# A nanobody against SepF, variant by variant

The target was the archaeal cell division protein SepF.

Target sequence: MQKESEKTIYLKAYPIKSYEEVKKVKDDVQAGNIVIIRFTPLVKKSLDELSKSVEELYKFVMSTGGDIARLGEDRIVITPPGIRIYREGGLKY

Starting nanobody, numbered sequentially along the chain: EVQLVESGGGLVQPGGSLTLSCAASGFVIILSDMAWYRQAPGKKRELVAAIDLPGRTKYMDSVKGRFTISRDNAKNSVYLQMNSLRAEDTAVYYCARMQDNGTPTESWGQGTLVTVSS

Every structure and every verdict on binding came from a prediction rather than a measurement.

## 1. L to M at position 53

In the starting nanobody, L53 of CDR2 lay against target I68 and A69. Changing it to M was likely an improvement, and this variant became the parent. The methionine reached target R70 and I76, and binder I30 picked up target S51, although the backbone hydrogen bond from binder P54 to target Y58 was lost. The longer, flexible side chain may have fitted this version of the interface better.

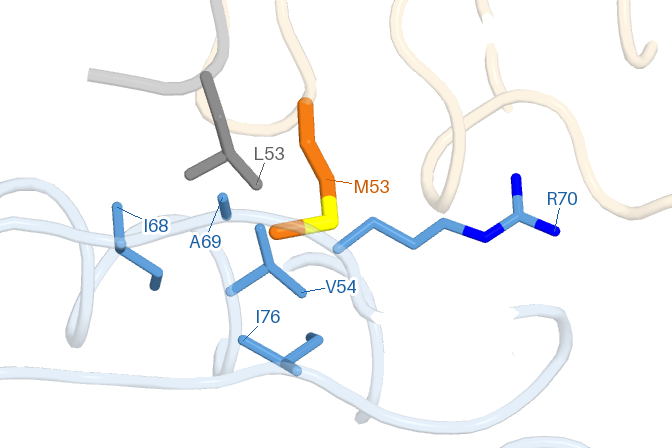
L to M at position 53, with the old side chain gray, the new one orange, and target I68, A69, R70 and I76 blue. These views use one predicted model apiece and draw its polar contacts as dashes; some don't hold up in repeat predictions, and the text doesn't count them.

## 2. K to I at position 58 and D to G at position 100

In the parent, K58 of CDR2 rested on target Y93, while D100 of CDR3 touched target L71 and hydrogen-bonded to the G72 backbone. The double variant was predicted to perform far better and was carried forward. I58 lay along target L91, K92 and Y93, whereas G100 only brushed the surface. Better hydrophobic packing and less crowding could both have helped, but this comparison could not separate them.

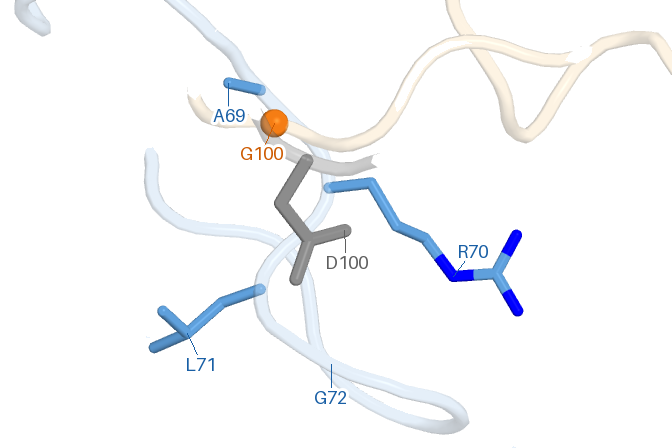
D to G at position 100, beside target A69, R70, L71 and G72.

## 3. M to L at position 53

Binder M53, by now touching target Y58, I68, A69 and I76, was changed back to leucine. The modelled binder held the target more firmly and became the parent. Leucine touched the same residues, so the contacts did not explain the gain. The preference between L and M had reversed, perhaps because the changes at 58 and 100 had altered how the loops sat.

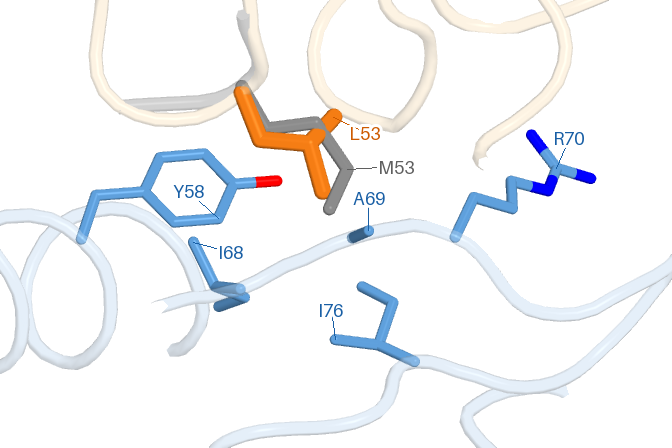
M to L at position 53, among target Y58, I68, A69, R70 and I76.

## 4. G to Q at position 102

G102 in CDR3 only grazed target R87, E88 and L91. Glutamine here was likely a large setback, and the parent stayed. Q102 hydrogen-bonded to the backbone of target E88, but binder N101 lost its own backbone bond to that residue. The added side chain probably disturbed a loop shape that glycine allowed.

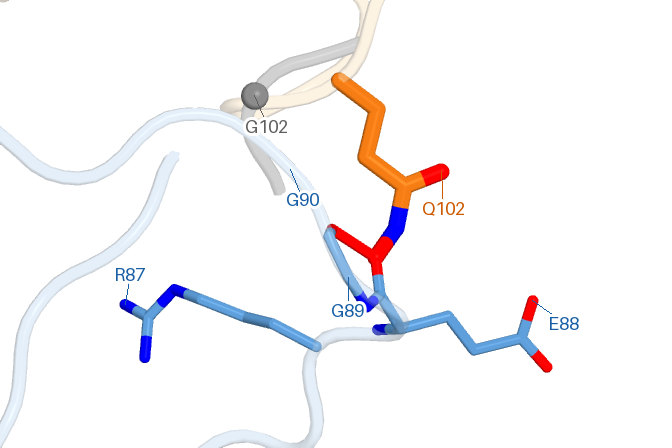
G to Q at position 102, with the parent laid onto the new pose near target R87, E88, G89 and G90.

## 5. L to Y at position 53

Binder L53 nestled among target Y58, I68, A69 and I76. The tyrosine variant performed far worse than the parent in the prediction and was dropped. Y53 met target V54 and Y58, the pose shifted, and binder L31 came away from target F39. The ring was probably too bulky for the space leucine had filled.

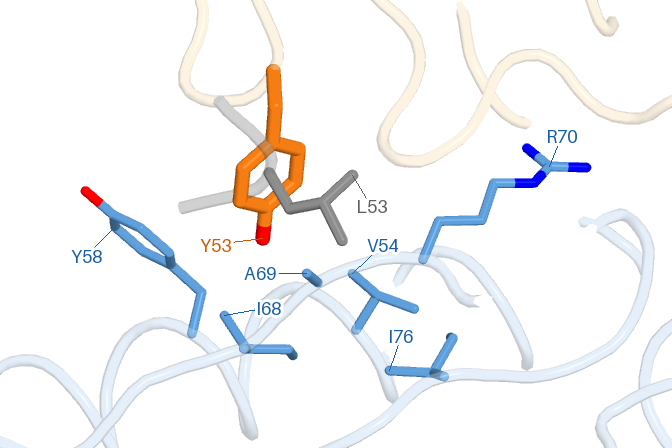
L to Y at position 53, with target V54, Y58, I68, A69 and I76.

## 6. D to P at position 33 and N to D at position 101

D33 in CDR1 made glancing contact with target Y93, and N101 in CDR3 paired backbone to backbone with target E88. With both changes, the binder was predicted to hold the target far less firmly, so neither was kept. D101 retained the backbone bond and P33 skimmed target R70, leaving no clear cause in the contacts. Proline may have strained CDR1, or the new carboxylate may have been repelled by target E88.

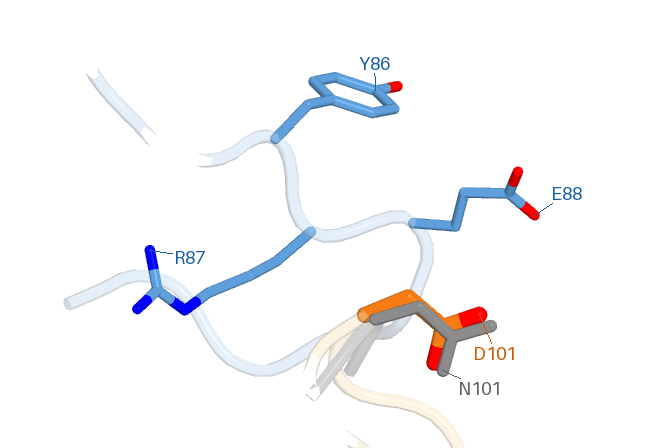
N to D at position 101, next to target Y86, R87 and E88.

## 7. G to N at position 100

Binder G100 sat lightly against target A69, R70, Y86 and R87. The change to asparagine was likely a major setback, and glycine remained. N100 hydrogen-bonded to the target R70 backbone, but binder L53 lost target I68 and A69, and binder I30 lost its backbone bond to target Y58. Making room for a side chain here seemed to cost contacts in the other loops.

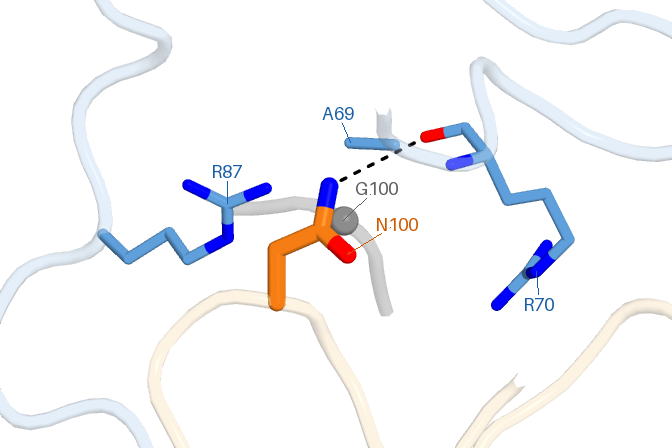
G to N at position 100, near target A69, R70 and R87.

## 8. V to M at position 28

V28 in CDR1 had no consistent contact with the target in the parent. The methionine variant was predicted to perform better and took over as parent. M28 lay against the target's helical residues L47 and L50, and binder L31 gained contact with target V54. The extra length probably let it cover a hydrophobic patch that valine reached poorly.

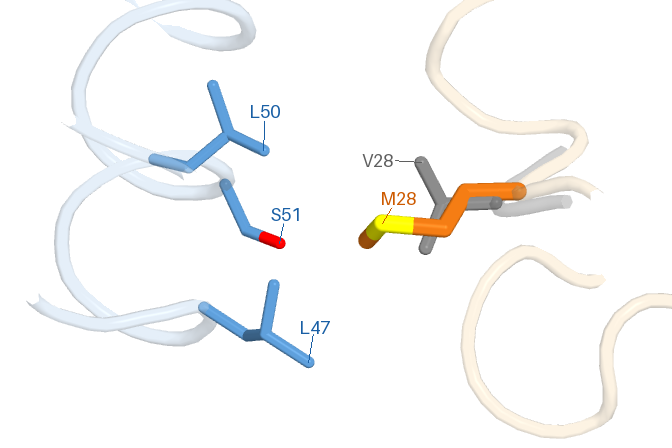
V to M at position 28, facing target L47, L50 and S51.

## 9. R to K at position 97

R97 in CDR3 placed its positive charge near that of target R70. With lysine, the modelled binder held the target about as firmly, and the parent was retained. K97 found no regular partner. Losing the close approach of like charges brought no evident benefit, suggesting that it had cost little.

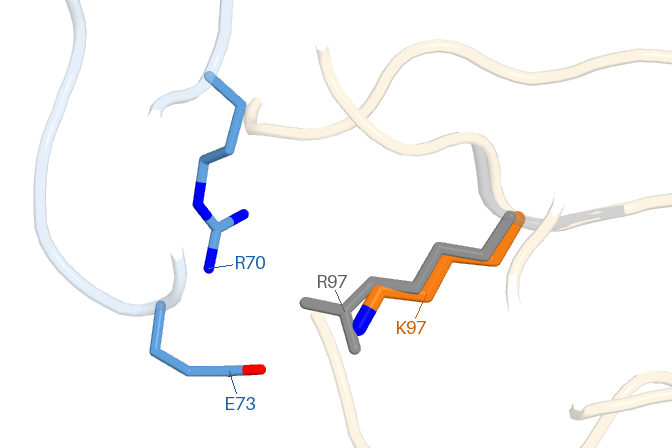
R to K at position 97, with target R70 and E73.

## 10. I to K at position 58

Binder I58 lay across target L91, K92 and Y93. Returning it to lysine was likely a setback, so isoleucine stayed. K58 merely brushed target G90, and binder A50, D52 and R56 all lost contact with target Y93. This isolated one change from variant 2 and suggested that isoleucine helped hold the end of the target chain against CDR2.

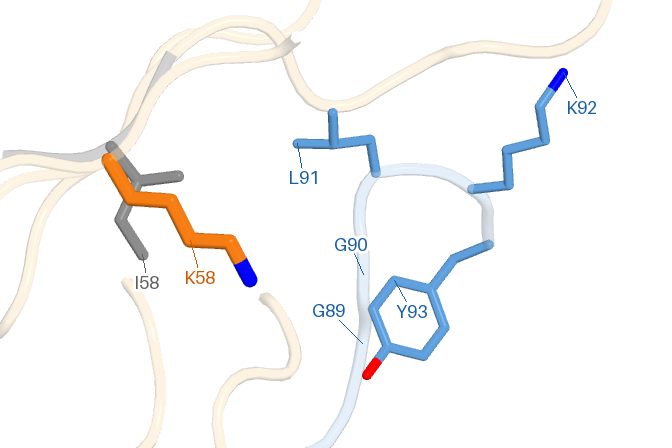
I to K at position 58, alongside target G90, L91, K92 and Y93.

## 11. S to R at position 32 and T to A at position 57

S32 in CDR1 just reached target R70, and T57 in CDR2 just reached target Y93. The double variant was predicted to perform on par with the parent and was not adopted. R32 formed a salt bridge with target E73 but also leaned on the like-charged target R70, while A57 stayed at the fringe. Attraction and repulsion may have cancelled, though the separate effects of the changes were unknown.

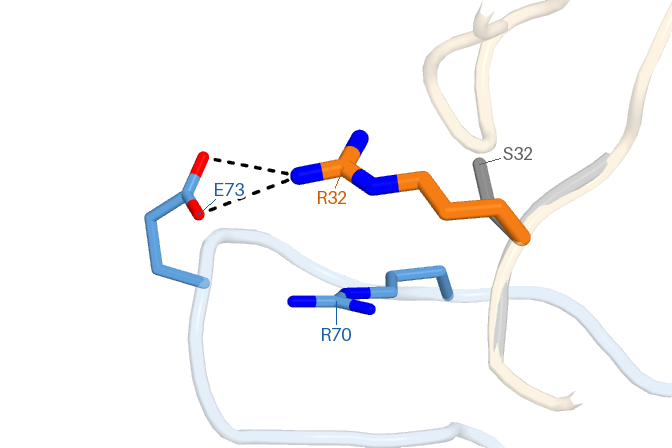
S to R at position 32, near target R70 and E73.

## 12. M to L at position 28

Binder M28 covered target L47 and L50. With leucine, the binder was expected to hold the target about as firmly, and methionine was kept. L28 touched the same pair more lightly, while binder L31 lost target V54 and binder L53 regained target I76. Close packing at 28 was therefore probably not the whole reason methionine had beaten valine.

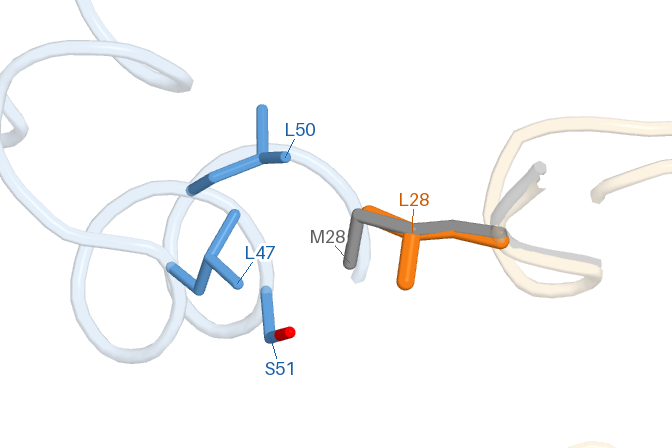
M to L at position 28, opposite target L47, L50 and S51.

## 13. L to W at position 53

Binder L53 was seated on target Y58, I68 and A69. Tryptophan was likely a large setback and was discarded. W53 contacted target V54, Y58 and I68 in a shifted pose, and binder I30 lost both its packing with target E55 and its backbone bond to target Y58. As with tyrosine, a large ring appeared to fit only by displacing the binder.

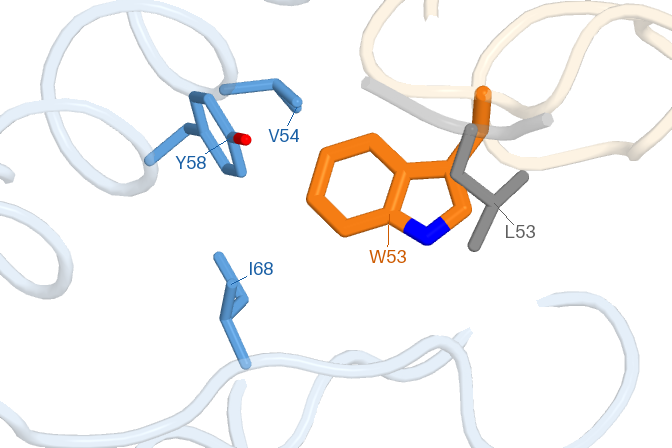
L to W at position 53, with the parent superposed on the new pose beside target V54, Y58 and I68.

## 14. G to P at position 102

Binder G102 lay at the edge of target R87, E88 and L91. The proline variant was predicted to perform worse than the parent, which stood. P102 scarcely met target E88, and that residue lost its backbone bond to binder N101 and its contact with binder T103. Salt bridges appeared elsewhere, but, as with glutamine, losing the backbone pairing probably mattered more.

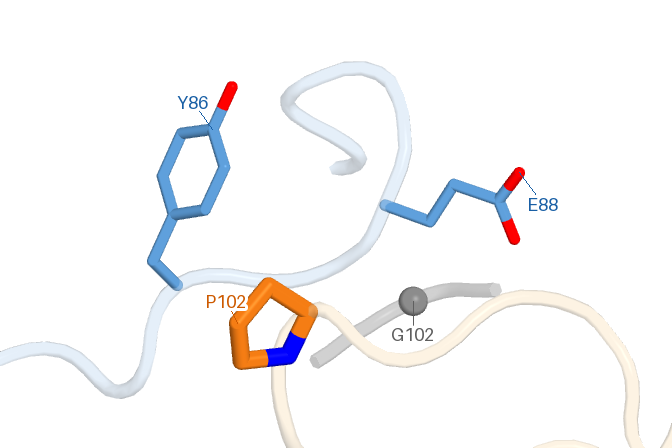
G to P at position 102, with the parent overlaid on the new pose near target Y86 and E88.

## 15. D to I at position 52

D52 in CDR2 rested on target Y93, close to the like charge of target D67. With isoleucine, the modelled binder held the target less firmly, and aspartate stayed. I52 contacted target R87 and Y93, but binder R56 lost its salt bridge to target D67, and binder A50 lost target Y93. Aspartate may have helped organize CDR2 despite the nearby negative charge.

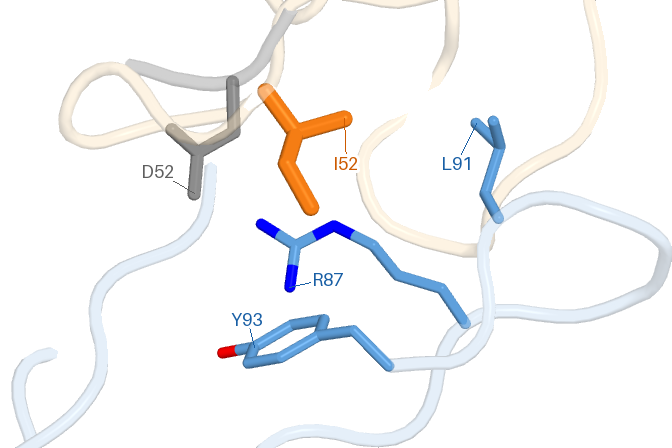
D to I at position 52, with target R87, L91 and Y93.

## 16. D to T at position 52

The same binder D52, touching target Y93 and near target D67, was changed to a small, uncharged polar residue. Threonine was likely a setback and was not kept. T52 still touched target Y93, but binder A50 again lost that ring, and binder T103 lost target E88. Both replacements suggested that aspartate's charge or shape supported the neighbouring contacts.

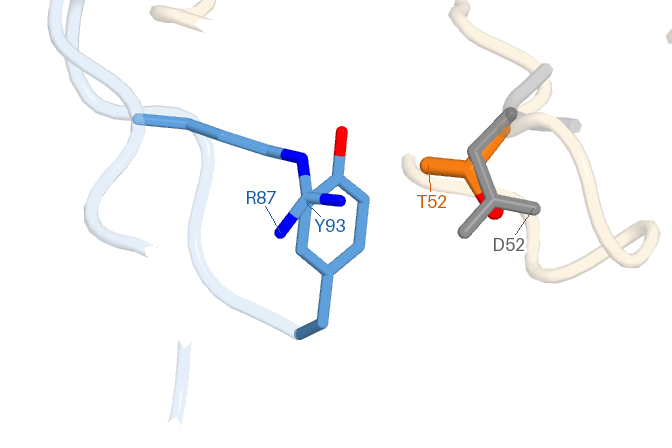
D to T at position 52, beside target R87 and Y93.

## The best design and what the predictions favored

Variant 8 was the best overall, with a confidently modelled interface and far better predicted binding than the start. It carried V to M at position 28, K to I at position 58 and D to G at position 100.

Final sequence: EVQLVESGGGLVQPGGSLTLSCAASGFMIILSDMAWYRQAPGKKRELVAAIDLPGRTIYMDSVKGRFTISRDNAKNSVYLQMNSLRAEDTAVYYCARMQGNGTPTESWGQGTLVTVSS

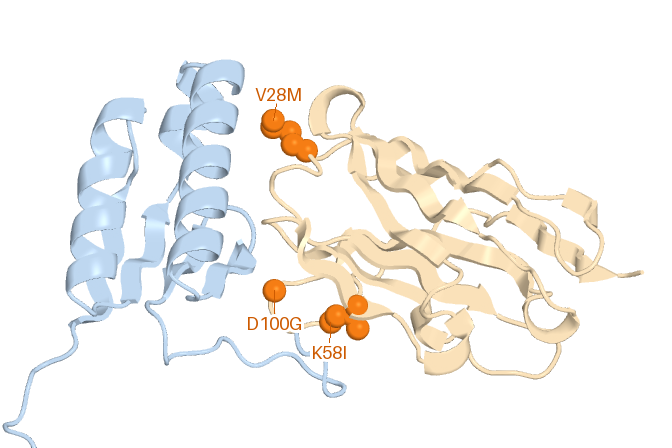
The whole final complex, with the target pale blue, the binder pale orange, and side chains that differ from the start as orange spheres.

The predictions favored a largely hydrophobic grip by CDR1 and CDR2. Binder position 28 suited methionine or leucine near target L47 and L50, while binder I30, L31 and P54, never varied, covered the surface around target F39, V54, Y58 and M62. Position 53 called for a medium aliphatic side chain, leucine in the final setting, against target Y58, I68 and A69. Position 58 preferred isoleucine against target L91 to Y93, and position 52 preferred aspartate. In CDR3, the predictions favored glycine at 100 and 102, with the binder N101 backbone paired to target E88.

They disfavored large aromatics at 53, lysine at 58, isoleucine or threonine at 52, proline at 33 combined with aspartate at 101, and every tested replacement of those two glycines, even when it added a hydrogen bond.